Side chain edits in a minibinder against 3-oxoacyl-(acyl-carrier-protein) synthase III

The target is 3-oxoacyl-(acyl-carrier-protein) synthase III from Pseudomonadota, an enzyme of bacterial fatty acid synthesis.

Target sequence: MADLRFSRATLSGLVTTVGARVLAFDDEAAALGLAPEEAQRLKRAMGFSTRHVVADPGTTTADLCLQSARHLLRGLDLQPDAVDGLILVTQTPDYSSPSTSIAMQHRLGMRTDTLCFDIRLGCSGFVYGLSVAYSLIESGLNRVLLCVGDVASRMVATNDRSITPIMGDAGAAVLIERRESESVFQLHSDGSGEKALFIPHSGLRADAADADKSATMHMDGAQVFNFSLKRVPPLIEGILAFSDTRAEDLDFLVLHQPNKYILKNLQRRLGLDDSKLPTGTQSVYGNQNSASIPGTISGFLAEAYADGQVRSLLAGFGVGLSWGACTITTDRIYAPPVMTYEETIR

Starting binder, 87 residues: LREGVIRRAKEVLKAVTDPDDKEIARLFIGFLRSQPEVSPENVVDIFIQFAEKFPPKFADKTTYGVYILLFEAVLDGLDEYEAELNN

Predicted structure:
């Protein structure tokens, strides 16, 4: 069990940018050829209404994250040379090589002695990325900029009824600073589920079983759904036990937003009030992958995080398969509402 | 509880148009009927067992959606059952 305890790091700010184009589920369902009754049941089950995607096909994850990072540093009154490390969590890098964070270091005007690398994760990547940032602070760094994001709309086929209408585009920037604060993490991975959710023909692996698949996200629906139902409740119960925390002691549980019925099942198991478990991100922004936790905070909880002390349980789960949770405490962070990408910024 | 969940799963069966989705819904109804006991404490686990026992043999593009609709039937059936106990 990858059980991690930290005492020297917390968040000081969080900014999320979403794509400028808004797509309505009702318009997309018609284009996908869904029967009206099936479309309405799926809309209700998934909680769809709209999603935000990049308007310009040339806009990348780095562009979204850079807008967020610039606003974050400005809001914290920090110069780029005050940052010791830059981490990018993404499934949609600018190139397969080099790491996109290294180019972002230059574009942000950071010093060349800034530590930079990428983490190739999706929906679990915020929690994984936080654990790495926290580890770096414990090891001696003072400020780590964690960027998370995906242009997930570019990963899916235009005609995939099960995945296309749910993917949203976002990039977030989070500053982790050295400060006395207790936190715990539990992180998991299961490589036997590699192809439960993956993009074939996107690297060097050539598997004959995938030869007739497009170079877009493919999902084994039963495996992904069962993974969520089977792994998420024990993950939440486990982190609460590991931290010696009761669910009622938390202000919020902020989970990656796959669909409302997985969240409803969790609420039933934990006896949680609706106000503690936000469920609206998927309905408005779509599935933001690695940005879904910061996107939920910016979109629905910004005032609470800006106004006082917040005890949070964060959990993410997805590709790999991988899943993780943490408990953190923040105290009055810079957390403006969600921003829309301004296409004139590059 | 079982009868309520089956009734709702039959509504899903009527609503889906893809033959593979219809087959999944029929298999779920049969699986529920075959269980020795269906209770508020075990029905979610029964759904998980169903999805493990009857893995998709279909294109991956539609399978996720029907599983969501059937899980809705489970949770809504639970809500209905609990409401009836309170009346």
């Amino acid at each position: 069990m990858a059980d991690l305890r930290f005492s020297r790091a917390t968040l000081s700010g969080l900014v999320t940018t979403v794509g400028a184009r808004v797509l309505a589920f009702d318009d997309e369902a018609a284009a996908l050829g869904l029967a009206p009754e099936e479309a309405q049941r799926l809309k209700r089950a998934m909680g769809f209404s709209t999603r935000h995607v990049v308007a310009d096909p040339g806009t990348t994850t780095a562009d979204l994250c850079l807008q967020s990072a610039r606003h974050l540093l400005r809001g914290l009154d920090l110069q780029p040379d005050a940052v010791d490390g830059l981490i990018l969590v993404t499934q949609t890098p600018d190139y397969s090589s080099p790491s996109t964070s290294i180019a972002m270091q230059h574009r942000l005007g950071m010093r060349t002695d800034t530590l930079c690398f990428d983490i190739r994760l999706g929906c679990s990547g915020f929690v994984y990325g936080l654990s790495v940032a926290y580890s770096l602070i414990e090891s001696g760094l003072n400020r780590v900029l964690l960027c998370v994001g995906d242009v997930a709309s570019r990963m899916v086929a235009t005609n995939d009824r099960s995945i296309t209408p749910i993917m949203g585009d976002a990039g977030a920037a989070v500053l982790i600073e050295r400060r006395e604060s207790e936190s715990v993490f539990q992180l998991h991975s299961d490589g036997s589920g590699e192809k439960a959710l993956f993009i074939p023909h996107s690297g060097l692996r050539a598997d004959a079983a995938d030869a007739d698949k497009s170079a877009t996200m493919h999902m084994d629906g039963a495996q992904v759904f069962n993974f969520s139902l089977k792994r998420v409740p024990p993950l939440i119960e486990g982190i609460l036990a590991f931290s010696d925390t009761r669910a009622e002691d938390l202000d919020f549980l902020v989970l990656h937003q796959p669909n409302k019925y997985i969240l409803k099942n969790l609420q039933r198991r934990l006896g949680l009030d609706d106000s503690k478990l936000p469920t609206g991100t998927q309905s408005v922004y779509g599935n933001q992958n690695s940005a879904s936790i910061p996107g939920t905070i910016s979109g629905f909880l910004a005032e609470a995080y800006a106004d006082g002390q917040v005890r949070s349980l964060l959990a993410g789960f997805g590709v790999g398969l991988s899943w993780g949770a943490c408990t953190i405490t923040t105290d009055r962070i810079y957390a403006p509402p969600v921003m829309t990408y301004e296409e004139t910024i590059r | 509880l079982r009868e309520g969940v089956i009734r709702r799963a039959k509504e899903v069966l009527k609503a889906v148009t893809d033959p593979d989705d219809k087959e999944i819904a029929r298999l779920f109804i049969g699986f529920l009927r075959s269980q020795p006991e269906v209770s508020p404490e075990n029905v979610v686990d029964i759904f998980i067992q169903f999805a493990e026992k009857f893995p998709p043999k279909f294109a991956d593009k539609t399978t996720y959606g029907v599983y969501i609709l059937l899980f809705e039937a489970v949770l809504d059936g639970l809500d209905e059952y609990e409401a009836e106990l309170n009346n």

The site on the target is mostly helical. Ala45, Met46, Ala222, Phe225, Leu229 and Tyr261 form a largely hydrophobic surface, bordered by basic residues (Arg41, Lys230, Lys264, Arg268) and a loop around Ser162. The binder lays its fourth helix across it.

Nothing here is measured in a lab: the structures are modelled, and each effect is judged from the predicted interface. Each variant is built on the working design, meaning the best one so far.

1. With Thr62Gln, the binder is predicted to outperform the starting design. Thr62, in the loop before helix 4, only grazes target Arg161 and Ser162. The longer glutamine rests against target Asp160 and Arg161 and hydrogen bonds to the arginine, while its backbone bonds to target Arg161 and Ser162. Binder Asp18 and Asp21 also engage that arginine. Anchoring this polar loop seems to outweigh losses elsewhere, including the salt bridge from binder Glu72 to target Arg44. The edit is kept.

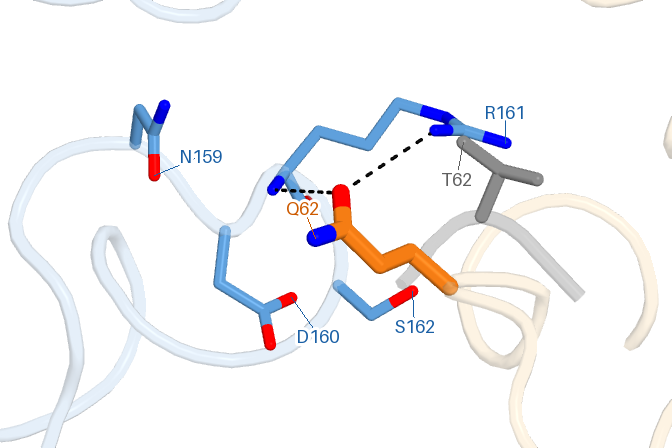
Thr62Gln, with the old side chain in gray, the new one in orange, and target Asn159, Asp160, Arg161 and Ser162 in blue. The close-ups each come from a single predicted structure, whose polar contacts are dashed; some don't hold up in repeat predictions, and the text doesn't count them.

2. As a variant of the working design, Leu69Val/Leu78Asp is a far weaker binder in the prediction. Both leucines are on helix 4, Leu69 against target Arg41 and Leu42, and Leu78 against target Arg268. The variant cannot be placed reliably, so its contacts are unknown. Lost nonpolar packing is a plausible cause, even though aspartate might look suitable beside an arginine. Both leucines stay.

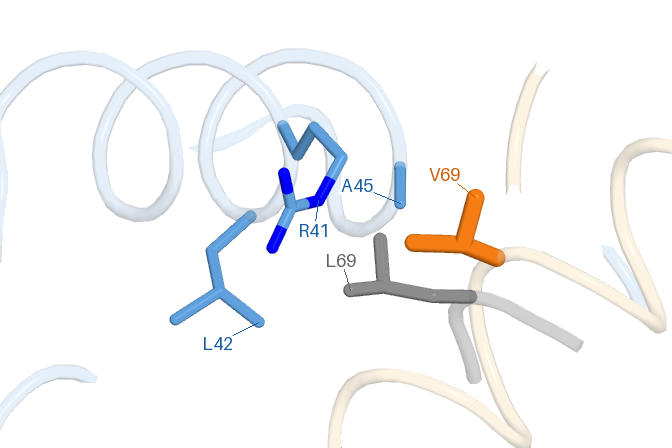
Leu69Val, with target Arg41, Leu42 and Ala45.

3. The Val16Asn/Glu52Tyr variant shows poorer predicted binding. Loop residue Val16 lies against target Glu38, whereas asparagine only brushes target Arg41. On helix 3, Glu52 trades its salt bridge to target Lys230 for tyrosine packing against target Asn226. The binder shifts, and its Glu11 and Asp18 lose their salt bridges too. Weaker charge pairing may explain the result, and neither edit is retained.

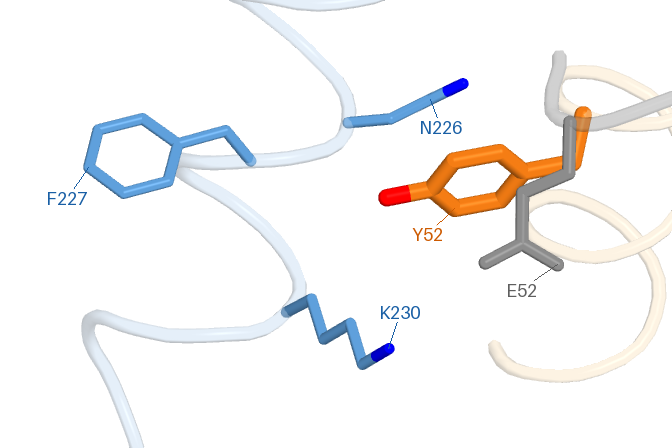
Glu52Tyr, with target Asn226, Phe227 and Lys230.

4. The modelled grip of the Thr63Gln/Glu72Phe variant on the target loosens sharply. In the working design, the backbone of loop residue Thr63 hydrogen bonds to target Ser162, and Glu72 on helix 4 both touches and hydrogen bonds to target Tyr261. No dependable pose emerges for the variant. A rigid ring may crowd position 72, or glutamine may disturb the loop. Both edits are dropped.

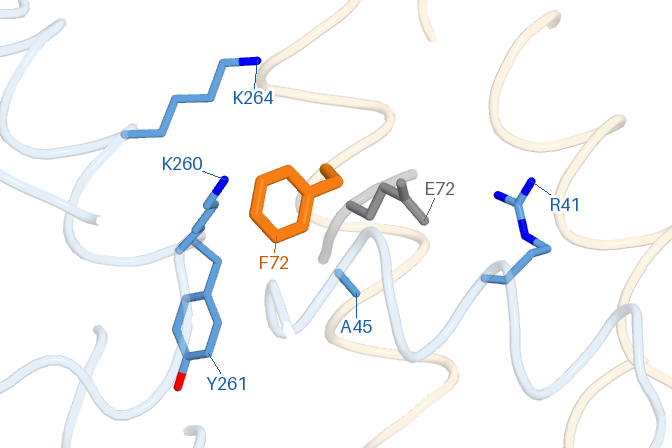
Glu72Phe, with target Arg41, Ala45, Lys260, Tyr261 and Lys264.

5. In terms of binding the target, Ala59Ser/Glu82Phe is expected to make the binder far inferior to the working design. Loop residue Ala59 has only glancing contact with target Met219 and Asp220, while Glu82 on helix 4 forms a salt bridge with target Arg268. Phenylalanine cannot supply that charge, but the new complex is too uncertain to assign blame. The working design stands.

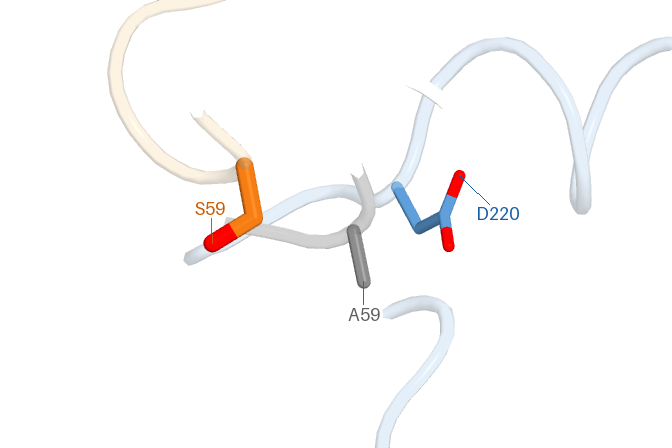
Ala59Ser, with target Asp220.

6. With Glu52Arg/Phe71Leu, the binder is predicted to underperform the working design by a wide margin. The first edit puts a positive charge where glutamate pairs with target Lys230. The second removes a helix 4 ring nestled among target Phe225, Leu229, Tyr261 and Asn265. Repulsion and a poorly filled pocket are both reasonable suspects, though there is no trustworthy pose to check. Neither edit goes forward.

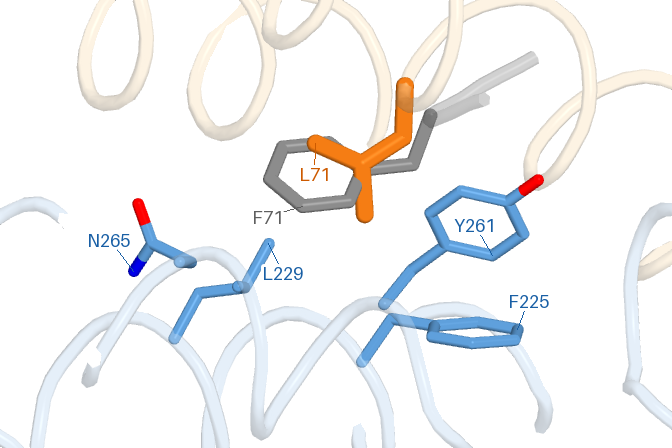
Phe71Leu, with target Phe225, Leu229, Tyr261 and Asn265.

7. As a variant of the working design, Glu11Tyr/Leu69Ile is computed to be a weaker binder. Glu11 on helix 1 forms a salt bridge with target Arg41, while tyrosine finds no lasting partner. Isoleucine at 69 still meets target Arg41 but no longer reaches target Leu42. Either loss could matter, and new packing elsewhere, such as binder Val44 against target Asn265, apparently does not compensate. The pair is set aside.

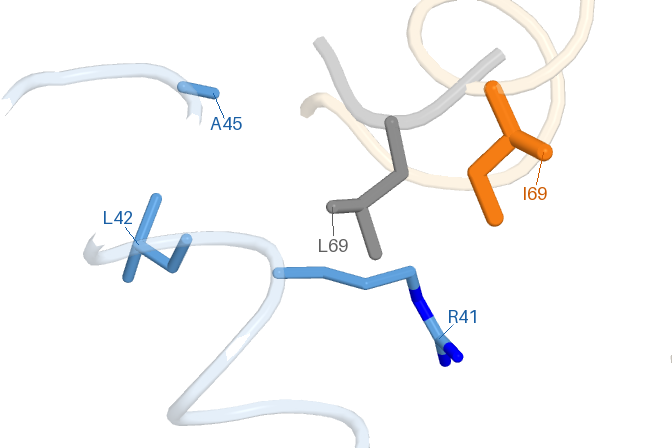
Leu69Ile, with target Arg41, Leu42 and Ala45.

8. The Glu11Tyr/Val44Ser variant shows much poorer predicted binding. It again removes the acid that pairs with target Arg41, and it has no well-defined position on the target. Val44 on helix 3 only skims target Asn265, so its contacts do not explain the size of the drop. Serine might instead weaken the binder's own helix or core. Both edits are discarded.

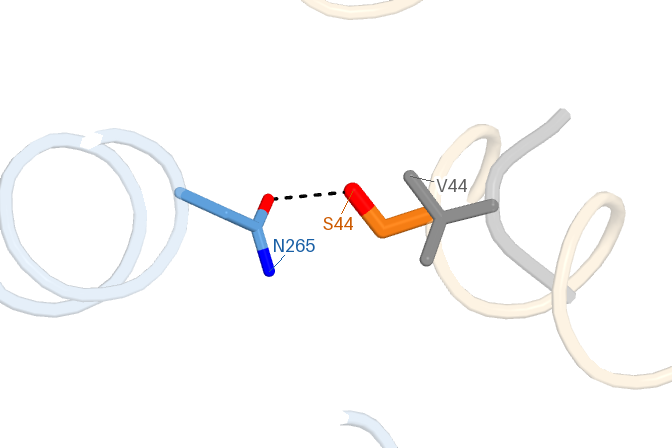
Val44Ser, with target Asn265.

9. The predicted grip of the Leu69Phe variant loosens. Like isoleucine, phenylalanine keeps contact with target Arg41 and loses target Leu42. Binder Glu11 and Asp18 also give up their salt bridges to target Arg41 and Arg161. As a lone edit, this suggests that position 69 depends on leucine's shape as well as its hydrophobicity. Leu69 stays.

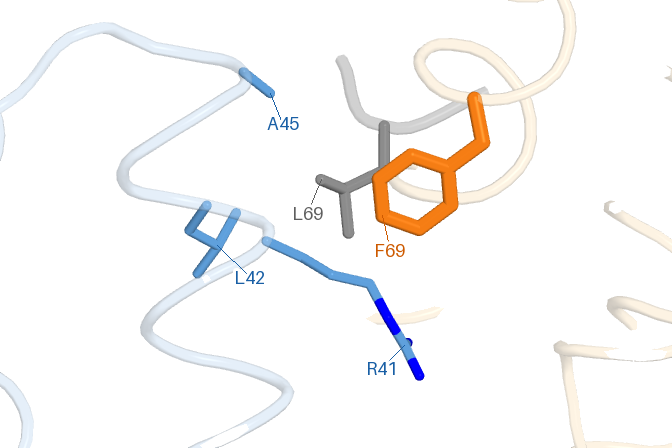
Leu69Phe, with target Arg41, Leu42 and Ala45.

10. For binding the target, Val44Asn/Gln62Thr is expected to leave the binder inferior to the working design. Asn44 gains a hydrogen bond to target Asn265, but Thr62 merely rests against target Ser162, without glutamine's hydrogen bonds. Binder Thr63 loses its backbone bond to that serine, and binder Asp60 its salt bridge to target Lys213. Given variant 1, the reversal at 62 is the likelier cause. Val44 and Gln62 remain.

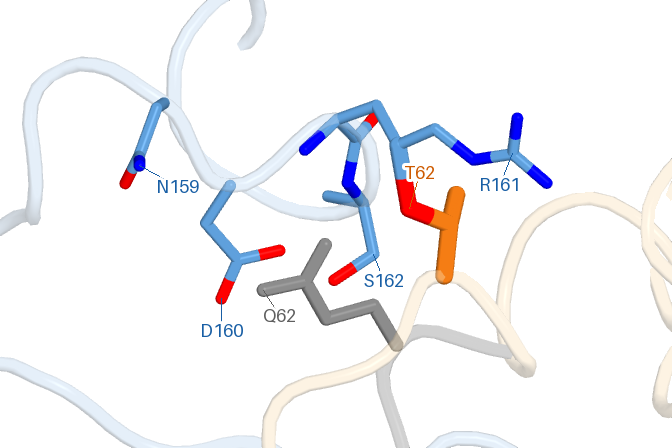
Gln62Thr, with target Asn159, Asp160, Arg161 and Ser162.

11. With Ile48Met/Glu72Ile, the binder greatly underperforms the working design in the prediction. Ile48 on helix 3 contacts target Asn226, Leu229 and Lys230, and methionine loses the asparagine. Ile72 sits against target Ala45 and Tyr261 without glutamate's hydrogen bond, and binder Glu11 and Asp60 lose salt bridges. A bulky branched residue at 72 may seat helix 4 less well, but the effects cannot be separated. Neither edit is kept.

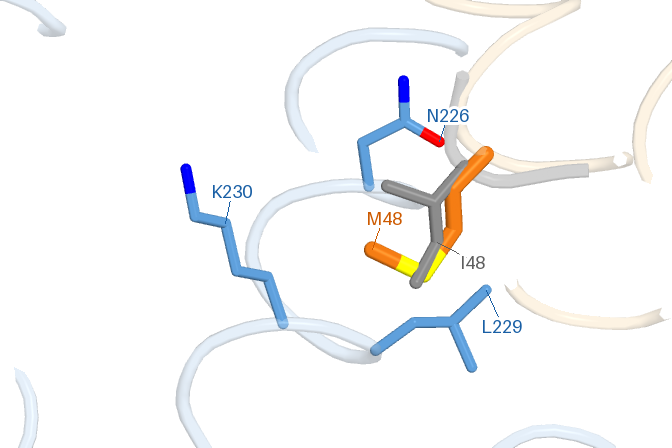
Ile48Met, with target Asn226, Leu229 and Lys230.

12. As a variant of the working design, Ile48Arg is predicted to be a weaker binder. Arginine touches the same target residues as isoleucine, Asn226, Leu229 and Lys230, but the salt bridge from binder Glu52 to that lysine disappears. The added positive charge may repel the lysine or compete for the glutamate. Some contact with target Arg161 goes too. Ile48 is retained.

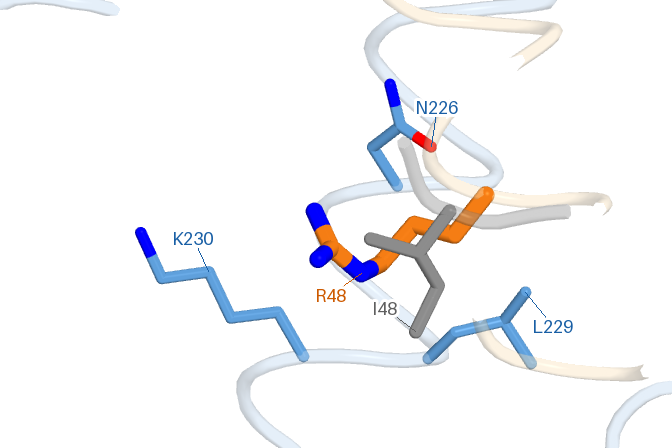
Ile48Arg, with target Asn226, Leu229 and Lys230.

13. The Ile68Val/Glu72Ala variant shows far better predicted binding. Both edits shrink side chains on helix 4. Val68 keeps isoleucine's contacts with target Ala45, Met46, Phe225 and Asn259. Ala72 still touches target Tyr261, while binder Asp76 takes over hydrogen bonding to that tyrosine, and binder Tyr64 regains target Met46. Less bulk may let the helix settle more snugly, which fits the setbacks with phenylalanine and isoleucine at 72. The credit belongs to the pair, and both join the working design.

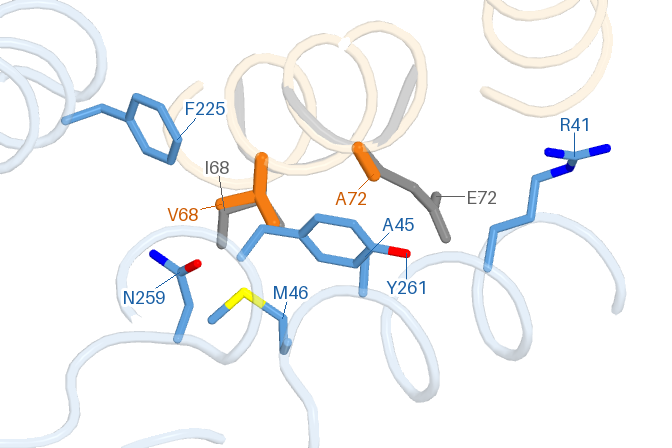
Ile68Val/Glu72Ala, with target Arg41, Ala45, Met46, Phe225, Asn259 and Tyr261.

14. The modelled grip of the Pro55Gly/Tyr67Val variant tightens. Position 55 on helix 3 makes only marginal contact with target Asp220 and Ala222, before and after. On helix 4, Val67 keeps target Ala222 and Phe225 but gives up target Gly221, and binder Tyr64 newly reaches target Ile166. These small changes explain little, though removing a proline and a large ring could ease local strain. Both edits are carried forward.

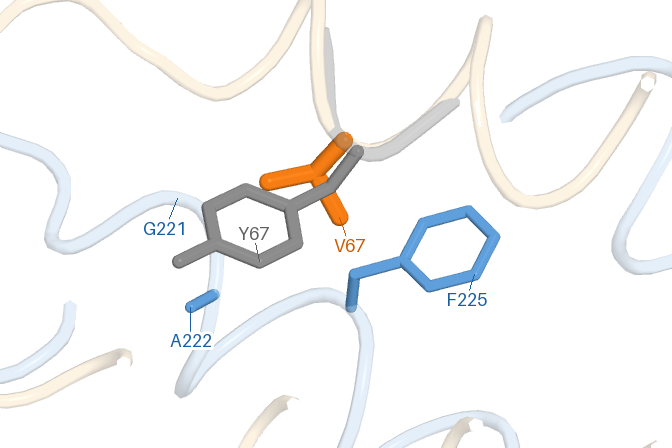
Tyr67Val, with target Gly221, Ala222 and Phe225.

15. In terms of binding the target, Ala51Leu is expected to make the binder superior to the working design. Alanine, on helix 3, reaches only target Asn226, whereas leucine also covers target Ala222 and Phe225. With no other edit involved, the gain probably comes from filling space beside the hydrophobic patch with a side chain well suited to a helix. The edit is kept.

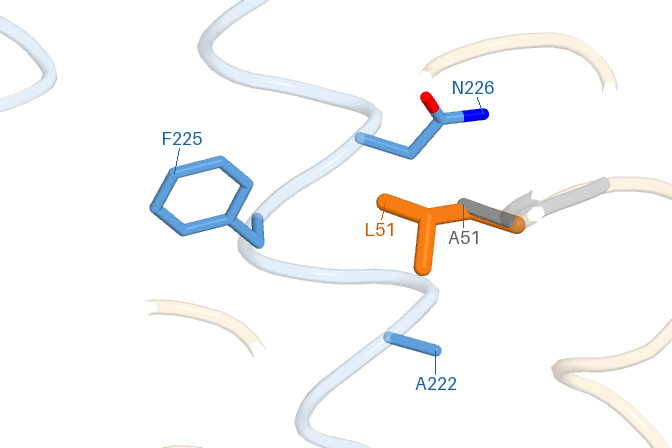
Ala51Leu, with target Ala222, Phe225 and Asn226.

The best design overall is variant 15, carrying Ala51Leu/Pro55Gly/Thr62Gln/Tyr67Val/Ile68Val/Glu72Ala. It ranks far above the start in predicted binding, and its interface is modelled with confidence.

Final sequence: LREGVIRRAKEVLKAVTDPDDKEIARLFIGFLRSQPEVSPENVVDIFIQFLEKFGPKFADKQTYGVVVLLFAAVLDGLDEYEAELNN

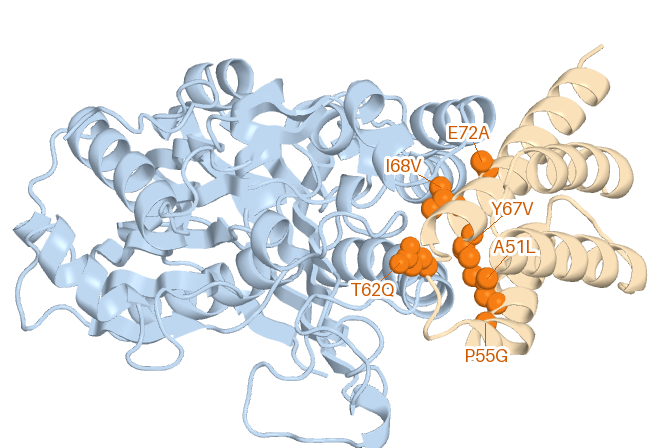
The whole final complex, with the target in pale blue, the binder in pale orange, and side chains that differ from the start as orange spheres.

Against this target, the predictions favor a closely fitted hydrophobic center. Binder Phe47, Leu51, Tyr64, Val67, Val68 and Phe71 surround target Phe225, while binder Ile48 covers target Leu229 and binder Leu69 reaches target Leu42. Preferred size depends on position: leucine beats alanine at 51, but valine at 68 with alanine at 72, and valine at 67 with glycine at 55, beat the larger residues they replace.

Around that center, they favor glutamine at binder position 62 to hydrogen bond with the target's Arg161 and Ser162 loop, and acids facing the target's basic residues. The binder's Glu11 pairs with target Arg41, its Asp18 and Asp21 with target Arg161, its Glu52 with target Lys230, and its Asp76, Asp79 and Glu82 with the target's Lys264 and Arg268 patch.

The clearest things to avoid in the binder are arginine at 48 and phenylalanine at 69. Paired edits also argue, less directly, against bulky hydrophobic residues at 72, against shrinking Leu69, Phe71 or Leu78, and against giving up the acids at 11, 52 and 82.